The target is a bacterial DUF6922 domain-containing protein, or possibly one domain of it. The site considered here is mostly helical, with leucine, isoleucine and aromatic side chains lying among lysines and other polar residues.

Target sequence: MSNNNEILQQLSKHLFWDVDISEVDVEKHVRFIVERVVTRGNLNDFKLLLKTYTKKMIAQNVVKIRSLDKKTINFLSIYFDIDKKDFRCYS

The starting binder, a 78-residue minibinder: SETAEFEAFVPMATELLPVGAELEIEEIRATEGSKAEAKELIAAVKKSLPRKLRLYKPVVKEGRKELKREQARRARQQ

Predicted structure:
């Protein structure tokens, strides 16, 4: 709770190149942050995501992403125990 | 482009599996009211980790090959 916005300061700046970071809220914009990290983040960014949100919260958001490559779907499926067919973008 | 994303994501995924399991265990201990249920959930997390590592092993192996090729390419350019 005490570090809700700390993740935004530590995440790679390129993830938010197109928005005003001061308008991003860790609690309100979970899907946006999750999507940016899983599609464009590095290892450190993923570690920060895992420390900030619960596994359940991340899983609920990754299945809704409109476009993921097969390697990313495979990793997320294995890591979060999600059937690949449950991803919105799978087919 | 995909090489850069691959370098950042896929070759490091095996490190994320144990880190993620430890973070999940910490969350279970912090939020689960029943110690017996928490123990059961933690055991399930620990049991699932070897299976996930085996399933992801071929992806990591191919990713390591790609990383080595990219590192060699960068060294020649420097």
């Amino acid at each position: 709770m005490s570090n809700n916005n700390e993740i935004l300061q530590q995440l790679s700046k390129h993830l938010f190149w197109d928005v005003d970071i001061s308008e991003v809220d860790v609690e309100k914009h979970v899907r946006f942050i999750v999507e940016r990290v899983v599609t464009r983040g590095n290892l450190n960014d993923f570690k920060l995501l895992l420390k900030t949100y619960t596994k359940k919260m991340i899983a609920q958001n990754v299945v809704k992403i409109r476009s993921l490559d097969k390697k990313t779907i495979n990793f997320l499926s294995i890591y979060f125990d999600i059937d690949k067919k449950d991803f919105r973008c799978y087919s | 482009s995909e090489t850069a994303e691959f370098e950042a994501f896929v070759p490091m995924a095996t490190e994320l599996l144990p880190v993620g399991a430890e973070l999940e265990i910490e969350e279970i201990r912090a939020t689960e009211g029943s110690k017996a249920e928490a123990k059961e959930l933690i055991a399930a997390v620990k049991k699932s980790l070897p299976r996930k590592l085996r399933l992801y092993k071929p992806v990591v192996k191919e990713g390591r090959k790609e990383l080595k090729r990219e590192q060699a390419r960068r060294a020649r350019q420097q």

All structures and binding effects described here are computed, and none has been measured.

The binder meets the target with two helices. From helix 1, F9, M12, A13, L16, L17 and L23 cover a patch formed by target L43, F46, L50, F75 and Y79. From helix 2, K52, L55 and Y56 gather around target I78. Salt bridges join binder E24 to target K55, and binder R51 and K52 to target D81. Each round edits the best design so far and is judged against it.

Round 1. What happens when F9Y and E15A are made together in the binder's helix 1?

Prediction: The pair underperforms in silico. Binder F9 lies against target F46 and F75, and binder E15 against target L43, but the variant cannot be placed reliably on the target. Tyrosine adds a hydroxyl to a nonpolar contact, while alanine removes most of a side chain. Either could be responsible, and neither is kept.

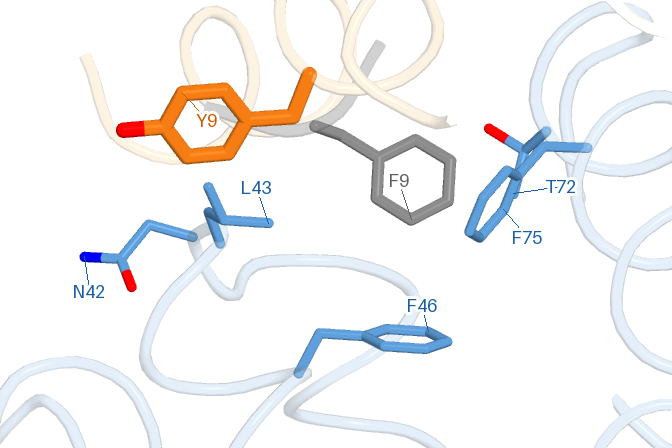
F9Y near target L43, F46 and F75, with the old side chain in gray, the new one in orange and target residues in blue. Throughout, dashed lines are the polar contacts of just the one model drawn; the discussion ignores those that don't recur across predictions.

Round 2. How does G63D, in the binder's helix 2, fare?

Prediction: It is predicted to be deleterious. Binder G63 has no regular contact with the target, yet the aspartate variant has no dependable binding mode. The contacts do not explain this, and glycine stays.

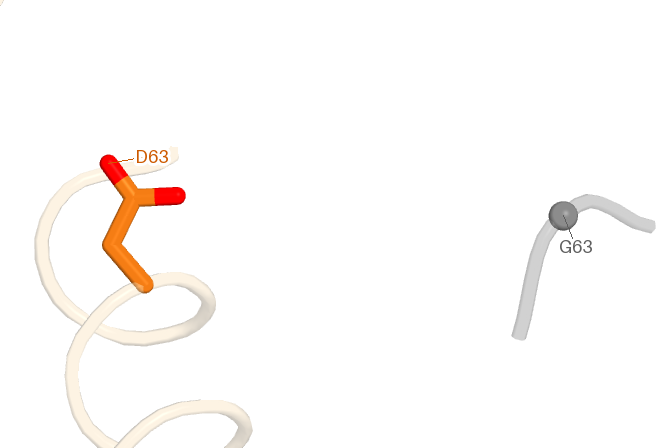
G63D laid onto the earlier pose, with no target residue close enough to draw.

Round 3. What does reversing a charge in the binder's helix 2 with K52E do?

Prediction: Predicted binding is weaker. Binder K52 rests on target I78, hydrogen-bonds to the backbone of target Y79 and pairs with target D81, although it also lies near the like charge of target K55. The variant's position is uncertain. Glutamate cannot donate that hydrogen bond and would repel D81, which probably outweighs any attraction to K55.

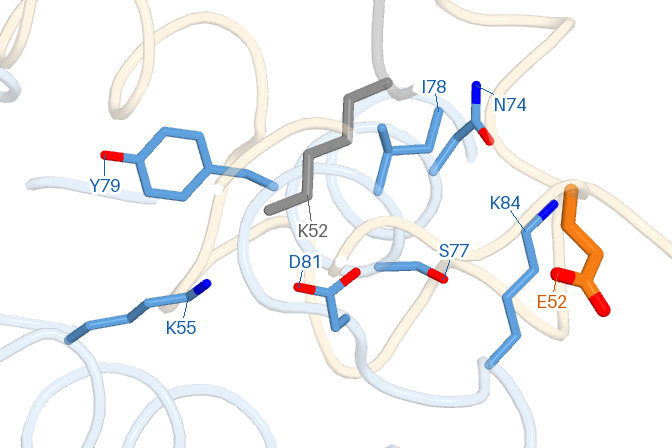
K52E laid onto the earlier pose, near target K55, I78, Y79 and D81.

Round 4. How does the binder respond to L55V, a swap of nonpolar residues in helix 2?

Prediction: The variant is inferior by the score. Binder L55 leans on target I78, and with valine no reliable complex emerges. Valine is shorter, and its branch next to the backbone suits a helix less well, so either reach or helix stability may suffer.

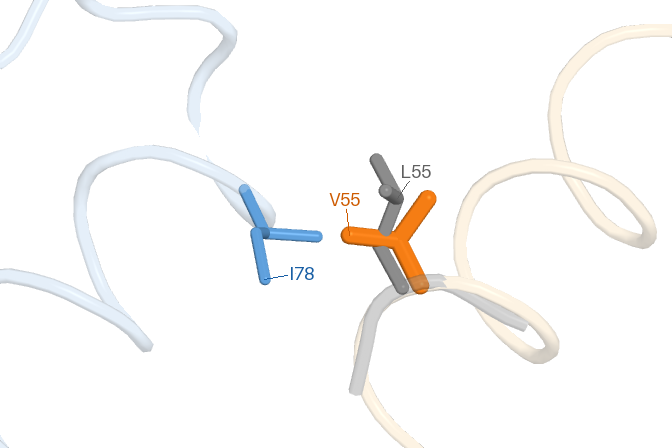
L55V beside target I78.

Round 5. What follows from F9L alone in the binder's helix 1?

Prediction: Leucine underperforms in silico. The phenylalanine's contact with target F46 and F75 gives way to an uncertain placement of the binder. Since leucine is also hydrophobic, the inference is that the ring's size and flat shape matter here. F9 remains.

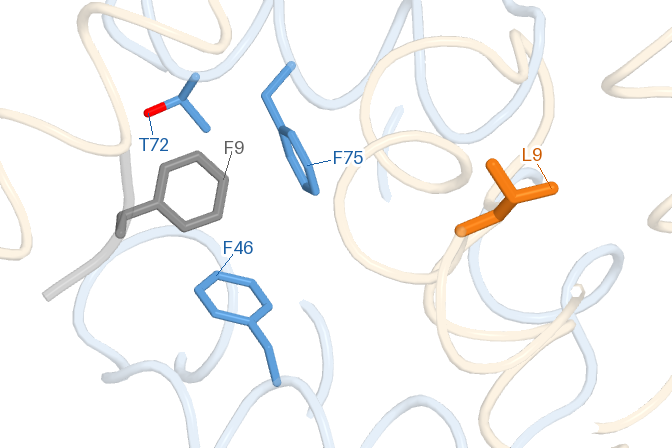
F9L laid onto the earlier pose, near target F46, T72 and F75.

Round 6. What is the effect of E27H, further along the binder's helix 1?

Prediction: The edit is predicted to be neutral. Binder E27 only grazes target T54 and K55, and histidine grazes just T54. So marginal a contact apparently has little need of a negative charge. The best design so far is unchanged.

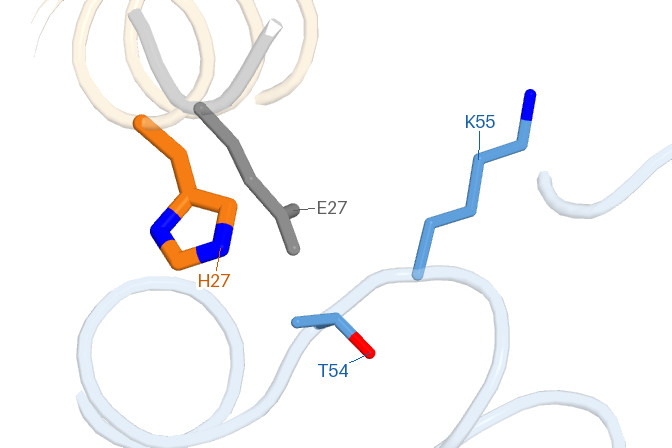
E27H near target T54 and K55.

Round 7. How does the binder do with E27L in helix 1 and V59E in helix 2?

Prediction: Together they are predicted to be deleterious. Both original residues lie at the fringe, E27 by target T54 and K55 and V59 by target N74, and the variant has no trustworthy pose. Position 27 tolerates histidine, which casts some suspicion on the new charge at 59, but leucine at 27 is not tested alone. Both edits are dropped.

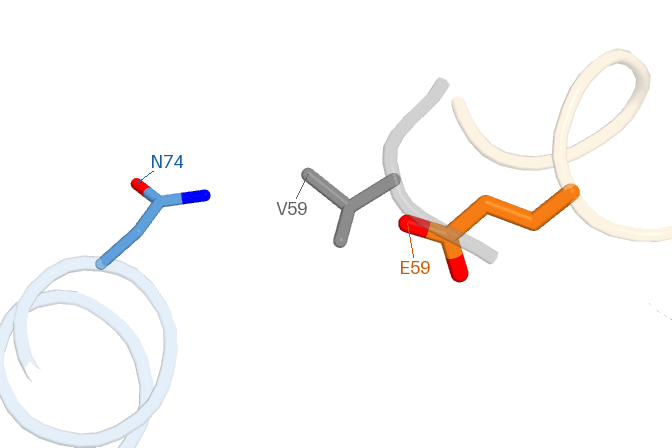
V59E laid onto the earlier pose, near target N74.

Round 8. What does V19F do in the binder's helix 1?

Prediction: It outperforms the best design so far in silico. Binder V19 makes no consistent contact, whereas phenylalanine reaches target K47, L50 and K51. A lysine is charged only at its tip, and its hydrocarbon stem can support a ring much as a leucine does. The gain probably comes from covering this nonpolar surface. V19F is carried forward.

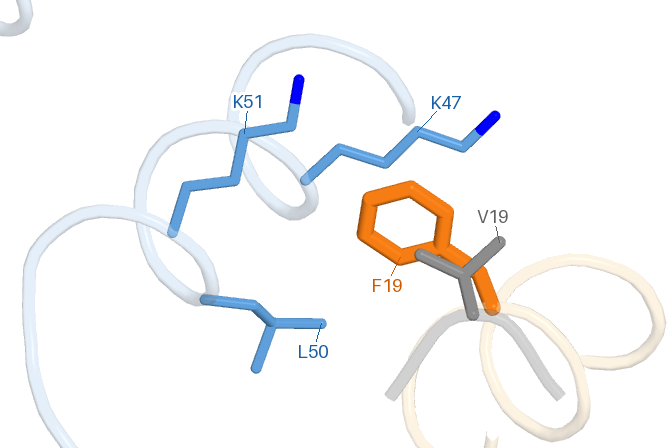
V19F with target K47, L50 and K51.

Round 9. What comes of combining Y56W and Q71R in the binder's helix 2?

Prediction: Predicted binding is much stronger. Binder Y56 contacts target F75 and I78, and the larger tryptophan keeps both while extending to target N74. Elsewhere, binder L17 gains contact with target F75, and binder E66 forms a salt bridge with target K70. Neither glutamine nor arginine at binder position 71 steadily touches the target. Tryptophan is therefore the likelier cause, though the edits are not separated. Both are carried forward.

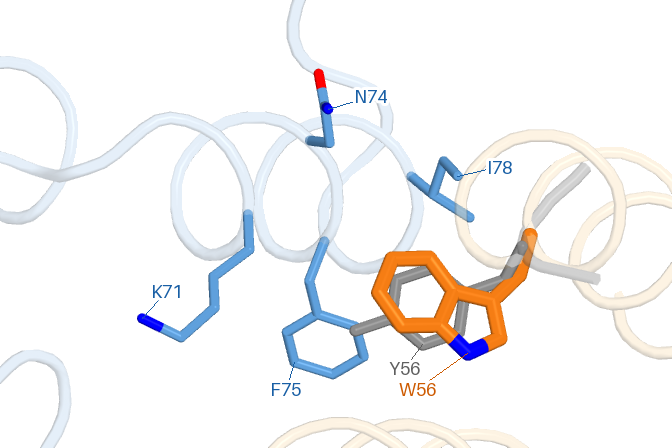
Y56W among target K71, N74, F75 and I78.

Round 10. What happens with W56F and V59A, both in the binder's helix 2?

Prediction: The pair is far inferior by the score. Phenylalanine retains target F75 and I78 but misses target N74. Binder V59 now sits firmly against that asparagine, while alanine only brushes it. The binder shifts, parting its M12 from target N42, its L17 from target F75 and its E66 from target K70. Less coverage around N74 is a plausible cause, with each edit's share unknown. W56 and V59 stay.

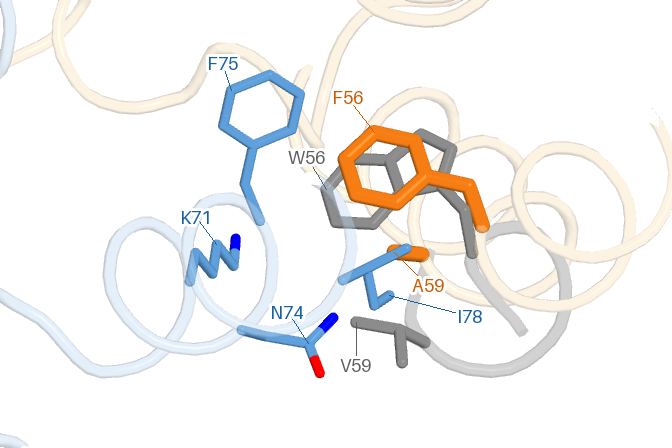
W56F and V59A near target K71, N74, F75 and I78.

Round 11. How do the charged replacements E5K and L16E fare in the binder's helix 1?

Prediction: They are predicted to be strongly deleterious, and the modelled complex becomes unreliable. Binder E5 only skims target K71, whereas binder L16 nestles among target L43, F46 and F75. Burying a carboxylate there would strip away its water, making L16E the main suspect, although a lysine near target K71 could also contribute.

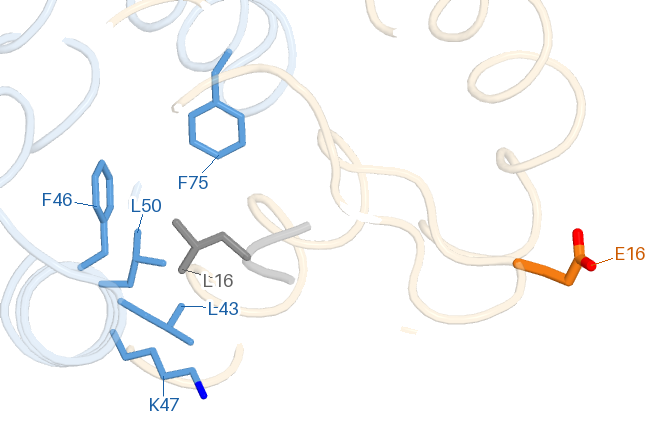
L16E laid onto the earlier pose, near target L43, F46 and F75.

Round 12. What does V59R do by itself in the binder's helix 2?

Prediction: It underperforms by a wide margin in silico. Valine's close contact with target N74 dwindles to a glancing one. Binder F9 also loses target K71, and binder E66 loses its bridge to target K70. A long, positive side chain may fit poorly near these lysines. Alanine and glutamate appear only in paired edits, but no replacement tried improves on valine.

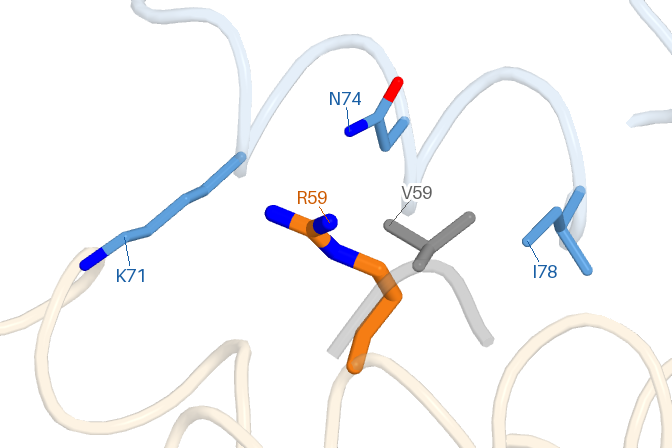
V59R near target K71, N74 and I78.

Round 13. How does E24D, which keeps the charge in the binder's helix 1, turn out?

Prediction: Predicted binding is much weaker. Binder E24 forms a salt bridge with target K55, while aspartate, one methylene shorter, holds no lasting contact. The pose moves, and the bridges from binder E15 to target K47 and from binder E66 to target K70 also disappear. The charge seems to need glutamate's reach, and aspartate's lower helix propensity may add to the cost.

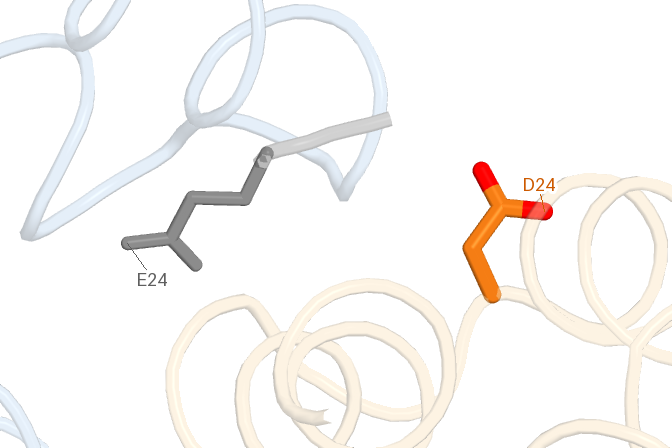
E24D with the old binder laid onto the new pose and no target residue close enough to draw.

Round 14. What is the result of E66A in the binder's helix 2?

Prediction: The score is essentially unchanged. Alanine gives up the salt bridge to target K70 and makes no contact in its place. Exposed ion pairs often contribute little because water competes for both charges. This suggests that losing the same bridge in earlier rounds is not what drives those declines. The best design so far keeps E66.

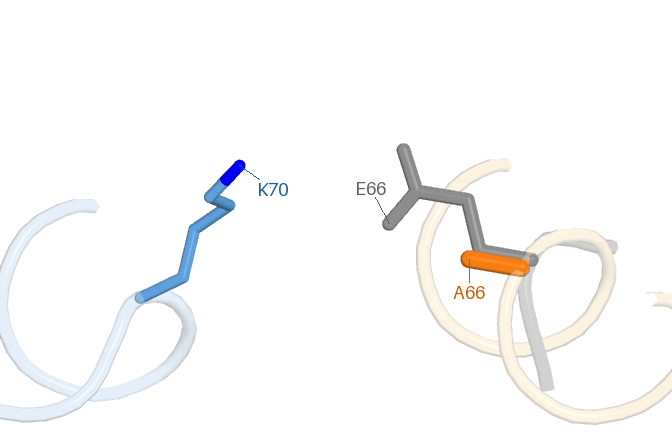
E66A near target K70.

Round 15. What does the larger side chain of L16W do in the binder's helix 1?

Prediction: The variant is markedly inferior by the score. Tryptophan touches the same target residues as leucine, L43, F46 and F75, but binder E15 loses its bridge to target K47 and binder F19 loses target K51. The bulky ring probably pushes the neighboring stretch of helix out of place. With round 11, this points to a spot suited to a medium-sized nonpolar residue.

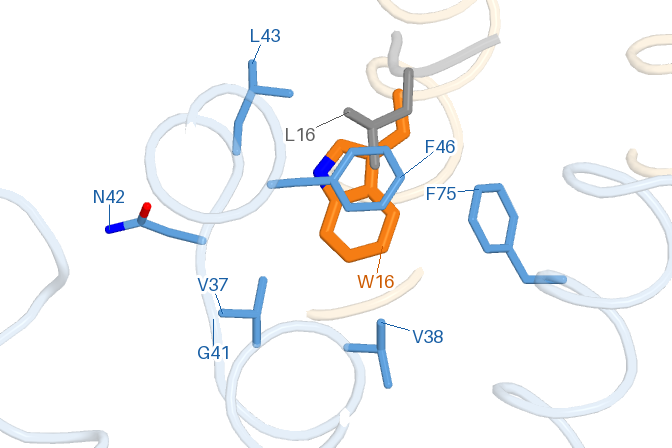
L16W near target L43, F46 and F75.

Round 16. What happens when the binder's helix 1 receives L17F and F19A together?

Prediction: The combination is predicted to be highly deleterious. Phenylalanine at 17 adds target I78 to leucine's contacts with target F75 and Y79, but alanine at 19 abandons target K47, L50 and K51. The bridges from binder E15 to target K47 and from binder E66 to target K70 vanish too. Round 8 makes the missing ring at 19 a likely cause, while the effect of L17F alone remains unknown.

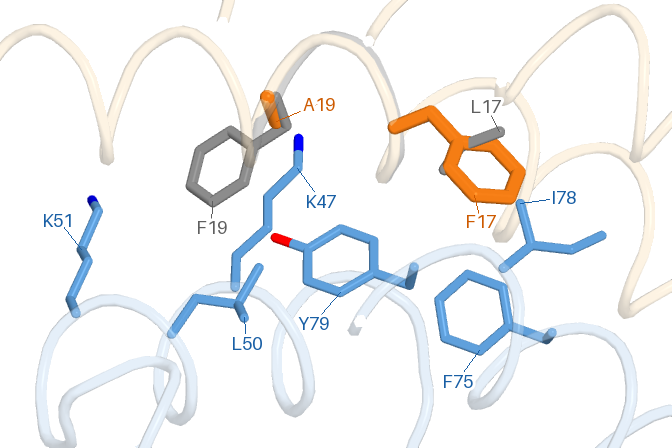
L17F and F19A with target K47, L50, K51, F75, I78 and Y79.

Round 17. How does G20N fare in the binder's helix 1?

Prediction: It performs on a par with the best design so far in silico. Binder G20 hardly meets target Y79, whereas asparagine lies against it and hydrogen-bonds to both it and target K55. Meanwhile, binder L23 loses contact with target K51. That loss and the cost of shedding water from polar groups may cancel the new bonds. The edit is not kept.

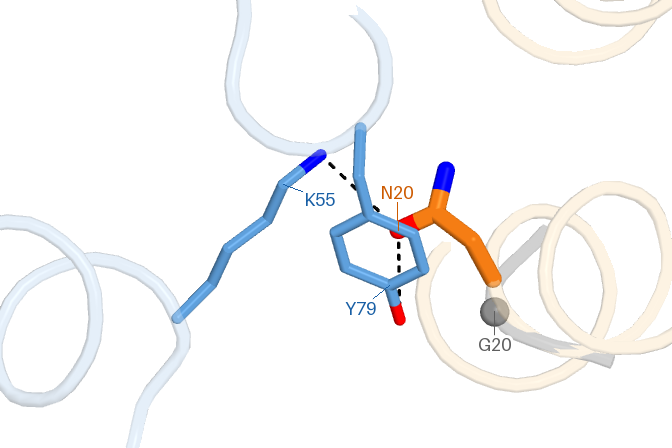
G20N with target K55 and Y79.

Round 18. What does F19E, an acidic replacement in the binder's helix 1, do?

Prediction: Predicted binding is far weaker. The ring spans target K47, L50 and K51, and the glutamate variant finds no convincing placement. Although the lysines could attract an acid, the results with valine, phenylalanine, alanine and glutamate all fit a preference for broad nonpolar contact with their stems and L50.

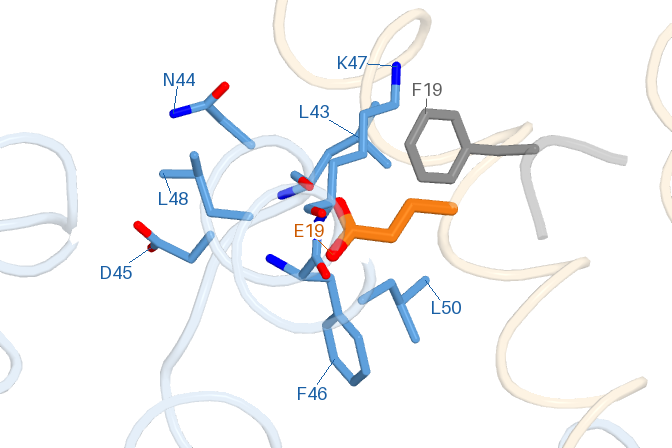
F19E laid onto the earlier pose, near target F46, K47 and L50.

Round 19. What is the effect of T3D in the binder's helix 1 with A75K in its helix 2?

Prediction: The pair is predicted to be neutral. Neither position engages the target before or after, so the new charges probably face water. Neither edit is adopted.

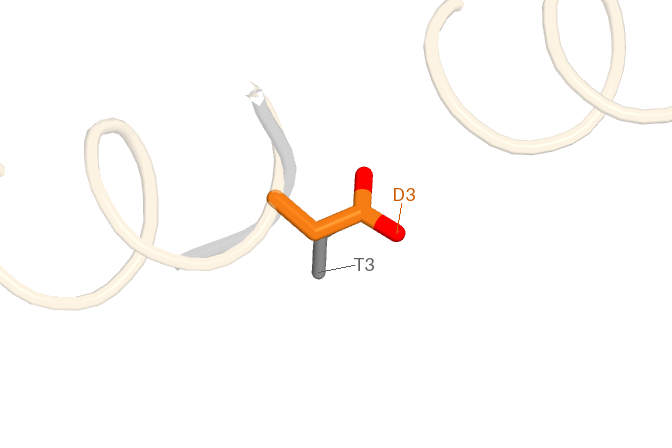
T3D, with no target residue close enough to draw.

The best design overall is that of round 9, carrying V19F, Y56W and Q71R. It far outperforms the start in silico, and its interface is modelled with confidence.

Final sequence: SETAEFEAFVPMATELLPFGAELEIEEIRATEGSKAEAKELIAAVKKSLPRKLRLWKPVVKEGRKELKRERARRARQQ

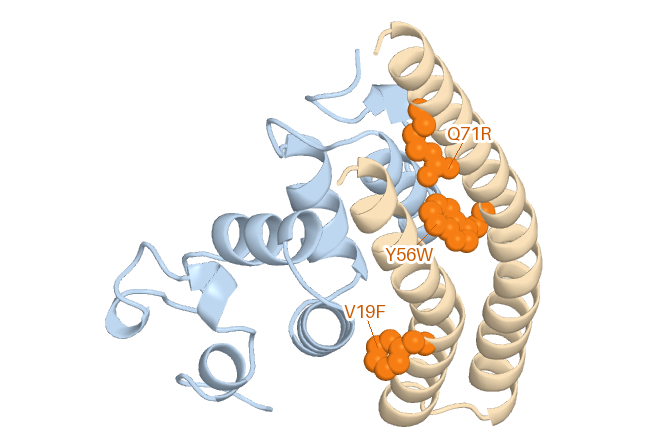
The whole final complex, with the target in pale blue, the binder in pale orange and side chains that differ from the start as orange spheres.

The predictions favor a binder that covers the target's nonpolar patch with closely fitted side chains. In binder helix 1, that means phenylalanine at 9 against target F75, leucine at 16 among target L43, F46 and F75, and phenylalanine at 19 across target K47, L50 and K51, with M12, A13, L17 and L23 filling out the surface. In helix 2, they favor leucine at 55 on target I78, valine at 59 on target N74 and, on the evidence of paired edits, tryptophan at 56 spanning target N74, F75 and I78.

Among charges, the predictions favor a full-length glutamate at binder position 24 for target K55 and lysine at 52 for target D81. The bridge from binder E66 and extra hydrogen bonds from position 20 appear to add little. The changes to avoid in the binder are acids at 19, 52, 63 and probably 16, tryptophan at 16, arginine at 59, and smaller side chains at 9, 19, 24 or 55.